The target is the gamma-butyrobetaine hydroxylase-like N-terminal domain-containing protein from Planctomycetota.

Target sequence: MSASPIDIRALRDESRFEFVWPGGETTTLPFRFLRGRCPCANCVSENTGERLVGPEDVPADIAPVSLDTAGNYALKIGWSDNHDTGLFTWTYLKQLAHEHSQNQ

Starting nanobody binder, numbered sequentially along the chain: QVQLVESGGGLVQTGGSLRLSCAASGRTSSIHSIGWFRQAPGKEREFVSSIITKMNITFYANSVKGRFTISRDNAKNTVYLQMNSLKAEDTAVYYCAALLSSSGDLYNDKYYDYWGQGTQVTVSS

Predicted complex (target, then binder):
């Protein structure tokens, strides 16, 4: 089930998103971590599946400057490095948030 | 065409609260987000907060985080700015503005397409 969050906050001074999911769970994703996990064809090779742009390649001060939803299943983020080609499904965002919390 | 009308400004003592309203009319379905900006005398207009109308996605300037809350009443096509713990430096004319483009920079006032006439907020000690 890929239900959308009920709230999203962009916390620029802390360089992270906060998500509140149905049922009340809250998750956090740093901007740089999320940008470095962009799933688009410029960031992940269509031919090999290899990640071409990872967190270490992203500017330290990366921040979102625009957001939109894609249907009812994904978030489109425009980044301060002018990258806006990735769609982040709610399932992927939740997966990444749990992955991030495990690596703390 | 979109029209925006701010209300709720006034005089309040330091530590006090005010709630600003931004009522939208006209082609409101074309609005991607509503933002609040403020301008004090002799200063540049600065971003305060914004909300995306399709979903509760909110943004705050660092100077107001924790004190101000933006919200929307979908039934009334109205966006609110609840301002708590007001300080003298919050004194300004507050403007609401509508951004139509989903790719526009939410923090940059030159991307906003329609503007209200402003409401004065004065915080006295």
């Amino acid at each position: 089930m890929s239900a959308s969050p009920i709230d999203i906050r962009a916390l620029r001074d802390e360089s992270r998103f906060e998500f509140v999911w149905p049922g009340g769970e809250t998750t956090t994703l740093p901007f740089r971590f999320l940008r470095g996990r962009c799933p688009c064809a410029n960031c992940v090779s269509e031919n090999t599946g290899e990640r071409l742009v990872g967190p270490e390649d992203v500017p330290a001060d990366i921040a979102p400057v625009s957001l939109d939803t894609a249907g009812n299943y994904a978030l489109k983020i425009g980044w301060s490095d002018n990258h806006d080609t990735g769609l982040f499904t709610w399932t992927y965002l939740k997966q990444l948030a749990h992955e991030h919390s495990q690596n703390q | 065409q979109v029209q925006l009308v701010e209300s709720g400004g006034g005089l309040v003592q330091t530590g006090g609260s005010l709630r600003l309203s931004c009522a939208a009319s006209g082609r409101t379905s074309s609005i991607h987000s509503i933002g609040w900006f403020r301008q004090a005398p002799g200063k540049e207009r600065e971003f305060v907060s914004s909300i995306i109308t399709k979903m509760n996605i909110t943004f705050y300037a660092n100077s107001v985080k924790g004190r101000f809350t933006i919200s929307r009443d979908n039934a009334k096509n109205t966006v609110y700015l609840q301002m708590n713990s007001l300080k003298a430096e919050d004194t300004a004319v507050y403007y609401c503005a509508a951004l139509l483009s989903s790719s526009g920079d939410l923090y940059n006032d030159k991307y906003y397409d329609y503007w209200g006439q402003g409401t004065q907020v004065t915080v006295s000690s």

All structures and effects described here are predictions from a structural model, plausible but untested by experiment.

The first round changes the binder's phenylalanine 59 to tyrosine, yielding a variant predicted to grip the target far less firmly than the starting design. Phe59, in the CDR2 loop, rests against the target's Ala10 and Leu67. Tyrosine adds only a hydroxyl, yet the model can no longer place the binder reliably. That polar tip may fit poorly among these nonpolar neighbours.

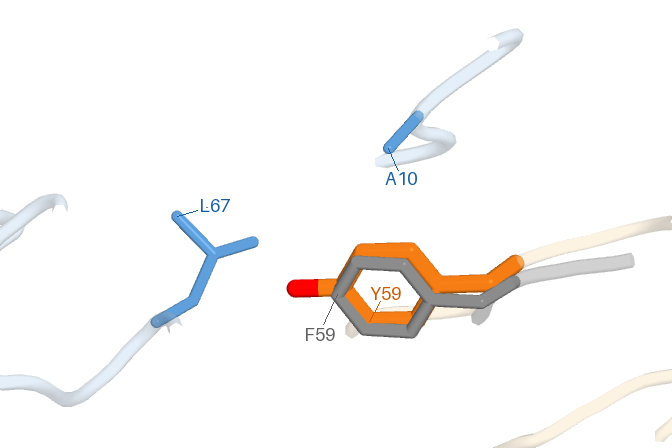
Phenylalanine 59 to tyrosine beside Ala10 and Leu67, with the old side chain gray, the new one orange and target residues blue. Here and below, any dashes link polar atoms that lie close in one sampled model; a bond that most other predictions lack is treated as absent in the text.

Round 2 combines lysine 54 to glutamine, isoleucine 57 to valine and leucine 106 to tyrosine. The predicted takeaway is that binding deteriorates sharply. In CDR2, Lys54 forms a salt bridge with the target's Asp68, while Ile57 lies against its Ile8 and Leu67. In CDR3, Leu106 touches the target's Val65 and shares a backbone hydrogen bond with it. The variant has no dependable pose, so we cannot separate the effects of lost charge, a shorter side chain and an added ring.

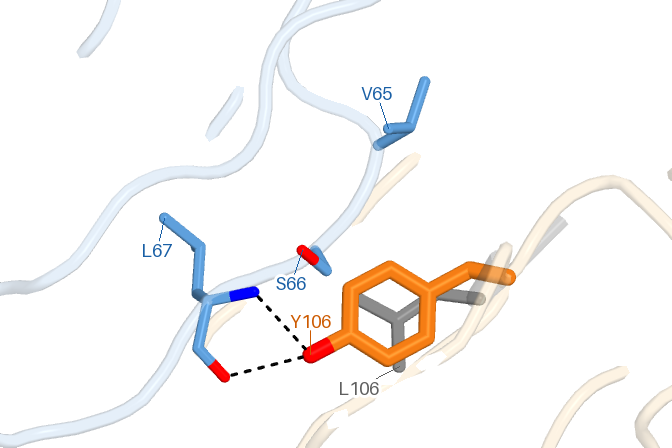
Leucine 106 to tyrosine, with the target's Val65, Ser66 and Leu67.

With tyrosine 107 to leucine in round 3, predicted binding goes down steeply. Tyr107, in CDR3, leans on the target's Arg12 and Val65, and with leucine the binder's position becomes uncertain. A flat aromatic ring makes a good partner for arginine, and the shorter leucine probably cannot cover the same surface.

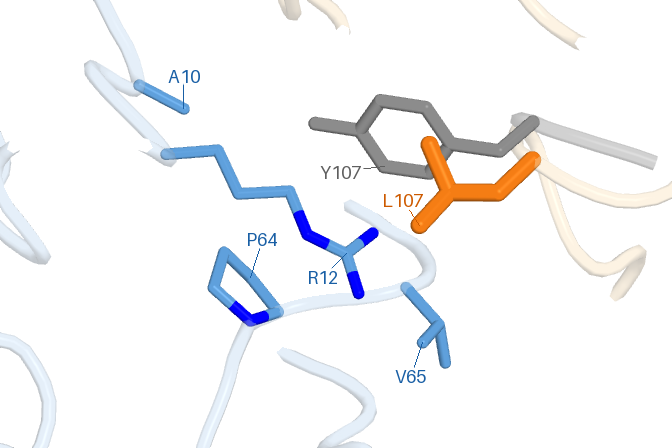
Tyrosine 107 to leucine, with the target's Ala10, Arg12, Pro64 and Val65.

Round 4 tries methionine 55 to threonine, which greatly reduces modelled binding. Met55 reaches from CDR2 to the target's Pro5 and Trp90, a hydrophobic patch suited to its long, flexible, nonpolar side chain. Threonine is short and partly polar, which may explain why no trustworthy complex emerges.

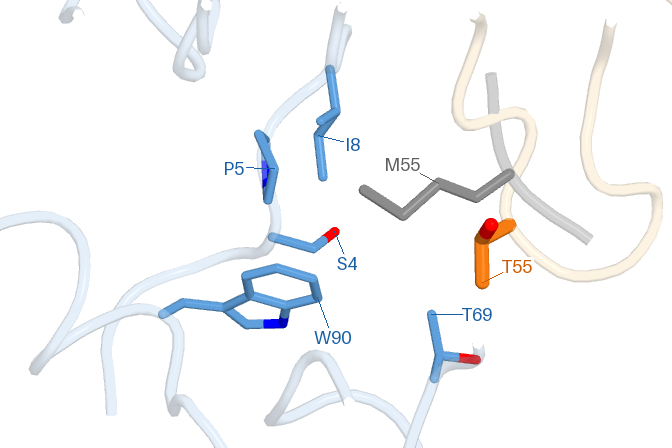
Methionine 55 to threonine, with the target's Ser4, Pro5, Ile8, Thr69 and Trp90.

In round 5, isoleucine 57 to leucine yields a binder expected to hold the target much less firmly. The model cannot settle on a pose, although the two side chains contain the same atoms. Isoleucine branches next to the backbone and leucine one carbon further out, so the fit against the target's Ile8 and Leu67 seems to depend on shape as well as hydrophobicity.

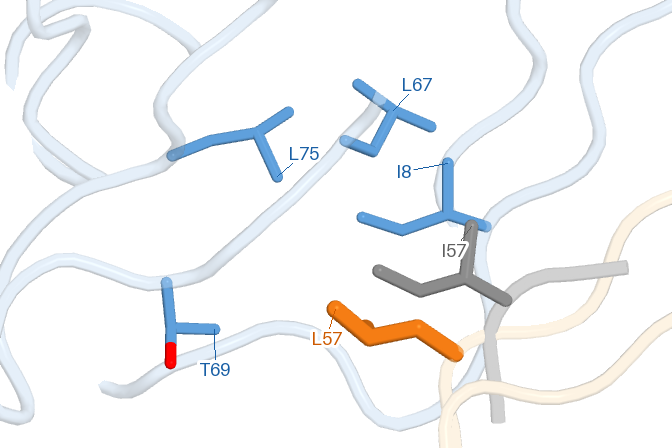
Isoleucine 57 to leucine, with the target's Ile8, Leu67, Thr69 and Leu75.

For glycine 104 to phenylalanine in round 6, the prediction is that binding deteriorates badly. Gly104, in CDR3, only grazes the target's Val65 and Ser66, and the variant cannot be positioned with confidence. A large ring may crowd the loop and disturb its neighbours. The starting sequence is still the working design.

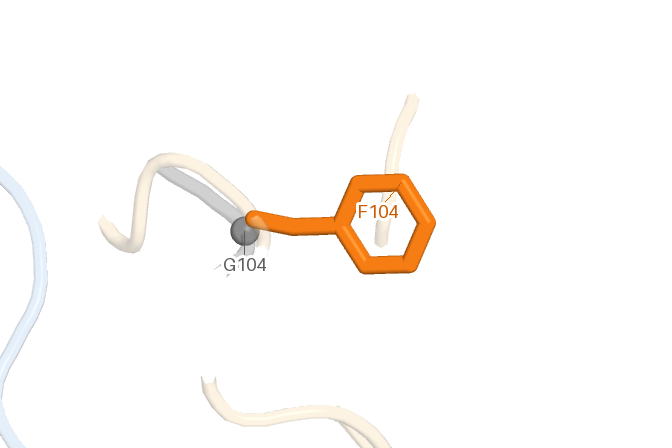
Glycine 104 to phenylalanine, with no target residue near enough to draw.

Round 7 changes glycine 104 to alanine, and predicted binding goes up. Ala104 brushes the target's Val65 and Ser66 as lightly as glycine does, so its contacts do not explain the gain. One possibility is that a methyl group limits the loop's flexibility without the bulk of a ring. This variant becomes the working design.

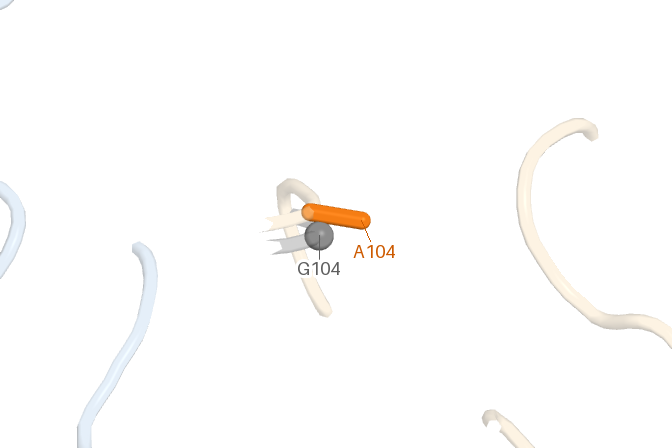
Glycine 104 to alanine, with no target residue near enough to draw.

Round 8 brings threonine 58 to valine, leucine 106 to isoleucine and tyrosine 107 to phenylalanine, which together greatly reduce computed binding. The backbone of Thr58, in CDR2, hydrogen-bonds to the target's Ile8 and Ala10, much as neighbouring strands pair in a sheet. Val58 loses those bonds, and the binder's Asn56 loses its own backbone bond to Ile8 and its packing against Asp7.

In CDR3, Ile106 keeps the backbone bond to the target's Val65 and Phe107 stays against Arg12, but neither retains its packing with Val65. Both loops loosen, and no one change can be singled out.

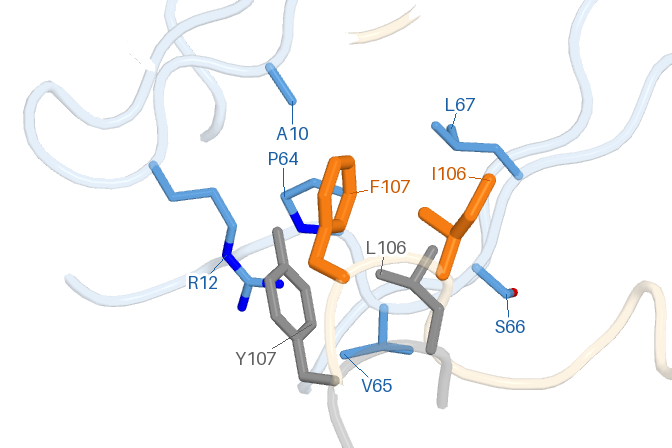
Tyrosine 107 to phenylalanine and leucine 106 to isoleucine, near the target's Arg12 and Val65.

In round 9, isoleucine 57 to valine, threonine 58 to isoleucine and phenylalanine 59 to serine yield a binder predicted to grip about as firmly as the working design. Val57 still meets the target's Ile8 and Leu67, and Ile58 preserves the backbone pairing. Ser59 gives up Leu67 and hardly reaches Ala10, but the binder's Leu106 gains contact with the target's Ser66 and Leu67, perhaps compensating. The ring at 59 is therefore dispensable in this combination. The working design stays as it is.

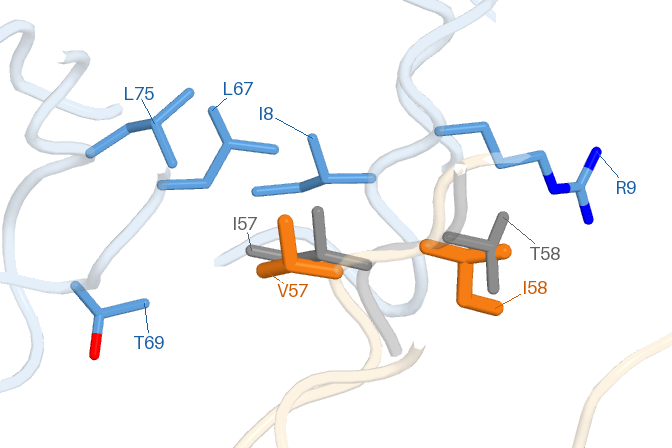
Isoleucine 57 to valine and threonine 58 to isoleucine, near the target's Ile8, Arg9 and Leu67.

The predicted verdict on round 10, methionine 55 to arginine, is that binding deteriorates markedly. In the working design, Met55 lies against the target's Thr69. Arg55 keeps that contact and adds hydrogen bonds to the target's Ser4, Asn72 and the backbone of Gly71. Elsewhere, the binder's Asn56 loses its packing against the target's Asp7, and its framework Lys65 loses a salt bridge to Asp13. The new bonds may not repay the cost of shifting the binder and stripping water from a charged group.

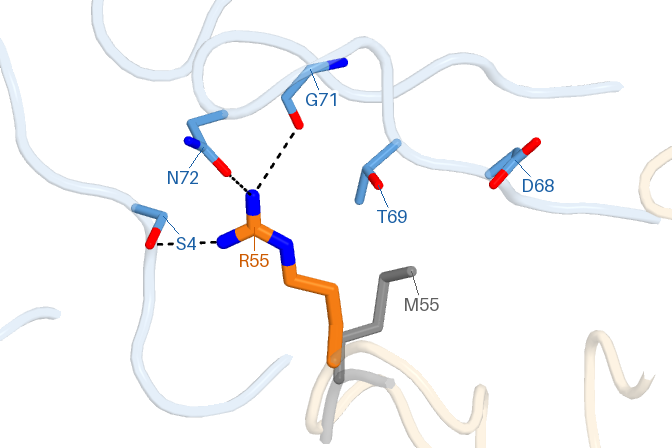
Methionine 55 to arginine, with the target's Ser4, Asp68, Thr69, Gly71 and Asn72.

Round 11 joins isoleucine 57 to threonine, serine 102 to glutamine and aspartate 105 to phenylalanine, and expected binding falls a long way. In CDR3, Ser102 hydrogen-bonds to the target's Asp68 and Asp105 sits against its Val65, and both replacements are bulkier. Thr57 brings a hydroxyl to the spot facing the target's nonpolar Ile8 and Leu67. With no reliable pose, any of these could be responsible.

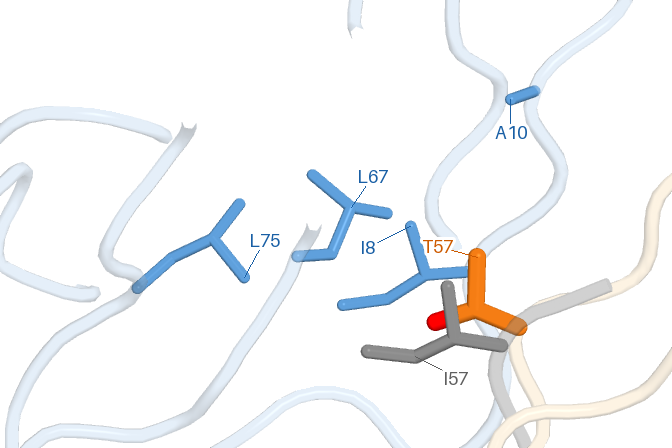
Isoleucine 57 to threonine, with the target's Ile8, Ala10, Leu67 and Leu75.

In round 12, asparagine 56 to histidine, isoleucine 57 to asparagine and alanine 104 to serine severely reduce predicted binding. Asn56 hydrogen-bonds to the target's Asp7 and the backbone of Ile8, an arrangement that a histidine ring could upset. Position 57 again turns polar opposite Ile8 and Leu67, and the lightly engaged Ala104 gains a hydroxyl. The model offers no convincing complex, so the cause stays open.

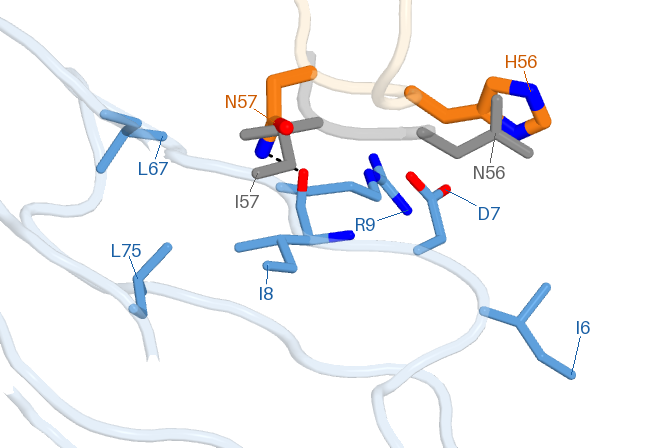
Isoleucine 57 to asparagine and asparagine 56 to histidine, near the target's Asp7, Ile8 and Leu67.

Round 13 makes lysine 54 to serine, alanine 104 to glycine and lysine 110 to arginine, yielding a binder modelled to grip less firmly than the working design. Lys54 has no persistent target contact in this background, and Ser54 only skims the target's Thr69. Position 110, in CDR3, makes no lasting contact with either side chain. The binder's Asn56 loses its packing against the target's Asp7. Undoing round 7 plausibly contributes, though it is not isolated here.

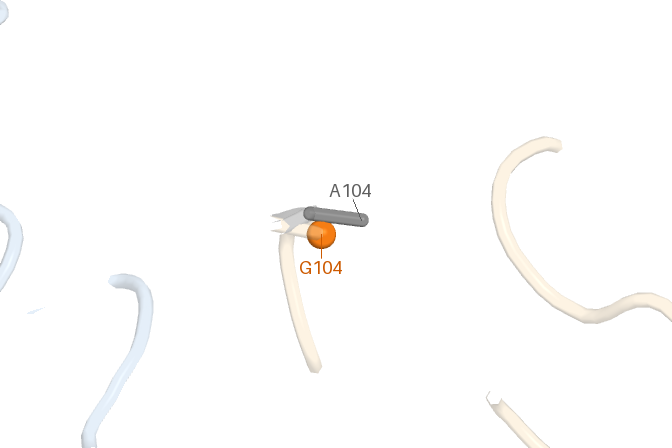
Alanine 104 to glycine, with no target residue near enough to draw.

For round 14, with isoleucine 52 to leucine, threonine 58 to arginine and aspartate 105 to serine, the forecast is that binding deteriorates heavily. Leu52, in CDR2, keeps isoleucine's contact with the target's Leu67. Arg58 retains the backbone pairing and adds a salt bridge to the target's Asp7, but the binder's Asn56 loses its hydrogen bond to that same aspartate. Ser105 and Leu106 both lose their packing against the target's Val65. An attractive new charge pair does not guarantee a better interface overall.

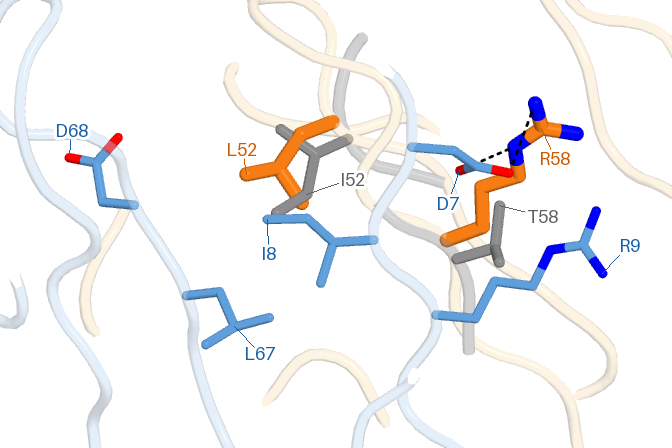
Threonine 58 to arginine and isoleucine 52 to leucine, near the target's Asp7, Arg9 and Leu67.

Round 15 repeats tyrosine 107 to leucine, now with Ala104 present, and predicted binding goes far down. Once more, removing the ring from the target's Arg12 and Val65 leaves the pose unresolved. Seeing this in both backgrounds strengthens the case that the ring matters.

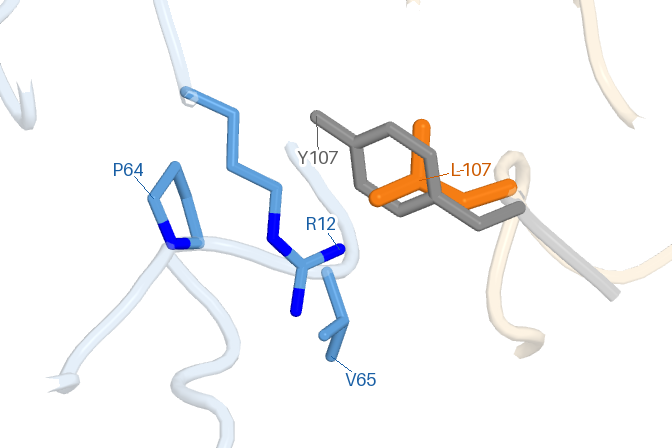
Tyrosine 107 to leucine, laid onto the earlier design's pose, with the target's Arg12, Pro64 and Val65.

Round 16 combines isoleucine 52 to leucine, threonine 58 to glutamate and serine 102 to threonine, which improves predicted binding. Glu58 keeps the backbone bonds to the target's Ile8 and Ala10 and now lies against Arg9. That positive neighbour may offset the repulsion from the target's nearby Asp7.

Leu52 makes only faint contact with the target's Leu67 and Asp68, while Thr102 stays against Asp68 without serine's hydrogen bond. The Arg9 contact is a tempting explanation, but the gain belongs to the changes as a set, and all three enter the working design.

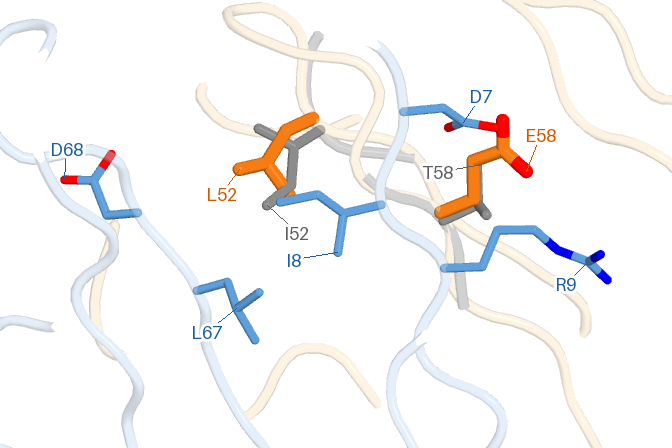
Threonine 58 to glutamate and isoleucine 52 to leucine, near the target's Asp7, Arg9 and Leu67.

In round 17, phenylalanine 59 to tyrosine yields a binder predicted to grip far less firmly than the new working design. This time there is a pose, and Tyr59 meets the target's Ala10 and Leu67 just as phenylalanine does. These contacts do not explain the loss. Since the small, polar serine is tolerated in round 9, the trouble may lie specifically in a hydroxyl at the ring's far end.

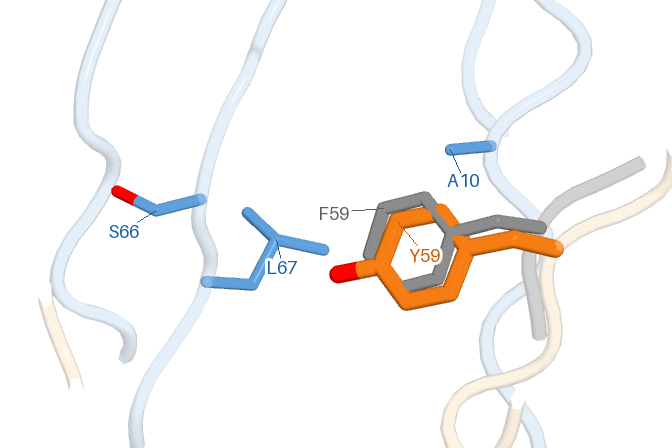
Phenylalanine 59 to tyrosine, with the target's Ala10, Ser66 and Leu67.

The modelled takeaway for round 18, leucine 106 to glutamate, is that binding holds about steady. Glu106 gives up leucine's packing against the target's Val65 but keeps the backbone hydrogen bond, and the binder's Phe59 picks up contact with the target's Ser66. The backbone may matter more than the side chain here. The working design keeps Leu106.

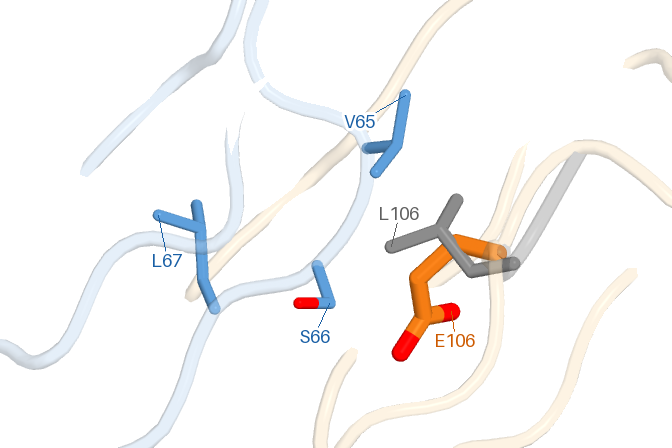
Leucine 106 to glutamate, with the target's Val65, Ser66 and Leu67.

Round 19 tries leucine 52 to isoleucine, isoleucine 57 to valine and glutamate 58 to asparagine, and predicted binding drops steeply. Ile52 regains the target's Leu67, but Val57 loses it. Asn58 loses the Arg9 contact and the backbone bond to Ala10. The binder's Met55 also leaves the target's Pro5, Ile8 and Trp90 for Asp68. Much of CDR2 appears to slip, though no single change can be blamed.

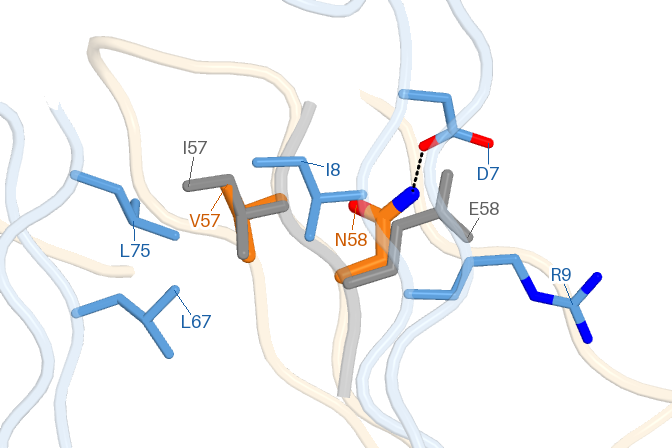
Glutamate 58 to asparagine and isoleucine 57 to valine, near the target's Ile8, Arg9 and Leu67.

The best design overall comes from round 16 and carries isoleucine 52 to leucine, threonine 58 to glutamate, serine 102 to threonine and glycine 104 to alanine. Its interface is modelled with confidence, and it is predicted to bind far better than the starting design.

Final sequence: QVQLVESGGGLVQTGGSLRLSCAASGRTSSIHSIGWFRQAPGKEREFVSSILTKMNIEFYANSVKGRFTISRDNAKNTVYLQMNSLKAEDTAVYYCAALLSTSADLYNDKYYDYWGQGTQVTVSS

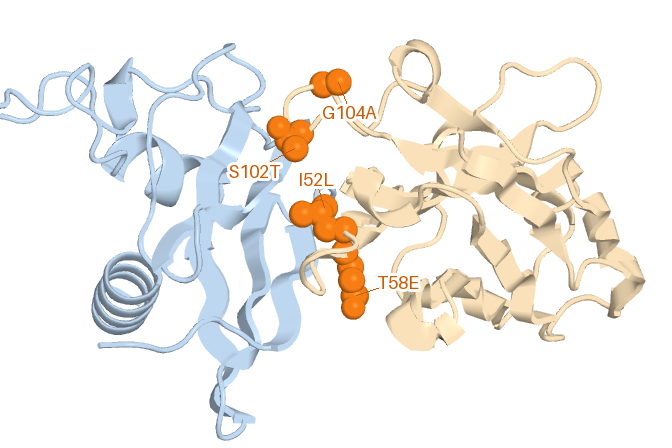
The whole final complex, with the target pale blue, the binder pale orange and side chains that differ from the start as orange spheres.

For this target, the predictions favor a binder whose CDR2 backbone, at positions 56 and 58, pairs with the target's Ile8 and Ala10. Around that pairing, they favor long, nonpolar Met55 on the target's Pro5 and Trp90, branched Ile57 against Ile8 and Leu67, and Phe59 against Ala10 and Leu67. Glutamate at 58, beside the target's Arg9, does well in combination with Leu52 and Thr102.

In CDR3, the model prefers a small alanine at 104, a backbone bond from 106 to the target's Val65, and aromatic Tyr107 against Arg12 and Val65. Position 106 accepts either leucine or glutamate. The binder's His32, Lys54 and Thr102 gather around the target's Asp68, while framework Asn62 and Lys65 meet its Asp13 and Glu14, though none of these binder positions is tested alone.

The predictions argue against threonine or arginine at 55, leucine at 57 or 107, tyrosine at 59 and a bulky ring at 104. Polar residues at 57 also look risky, although they appear only alongside other changes. New hydrogen bonds or salt bridges seem a poor trade when they disturb the existing backbone pairing and nonpolar fit.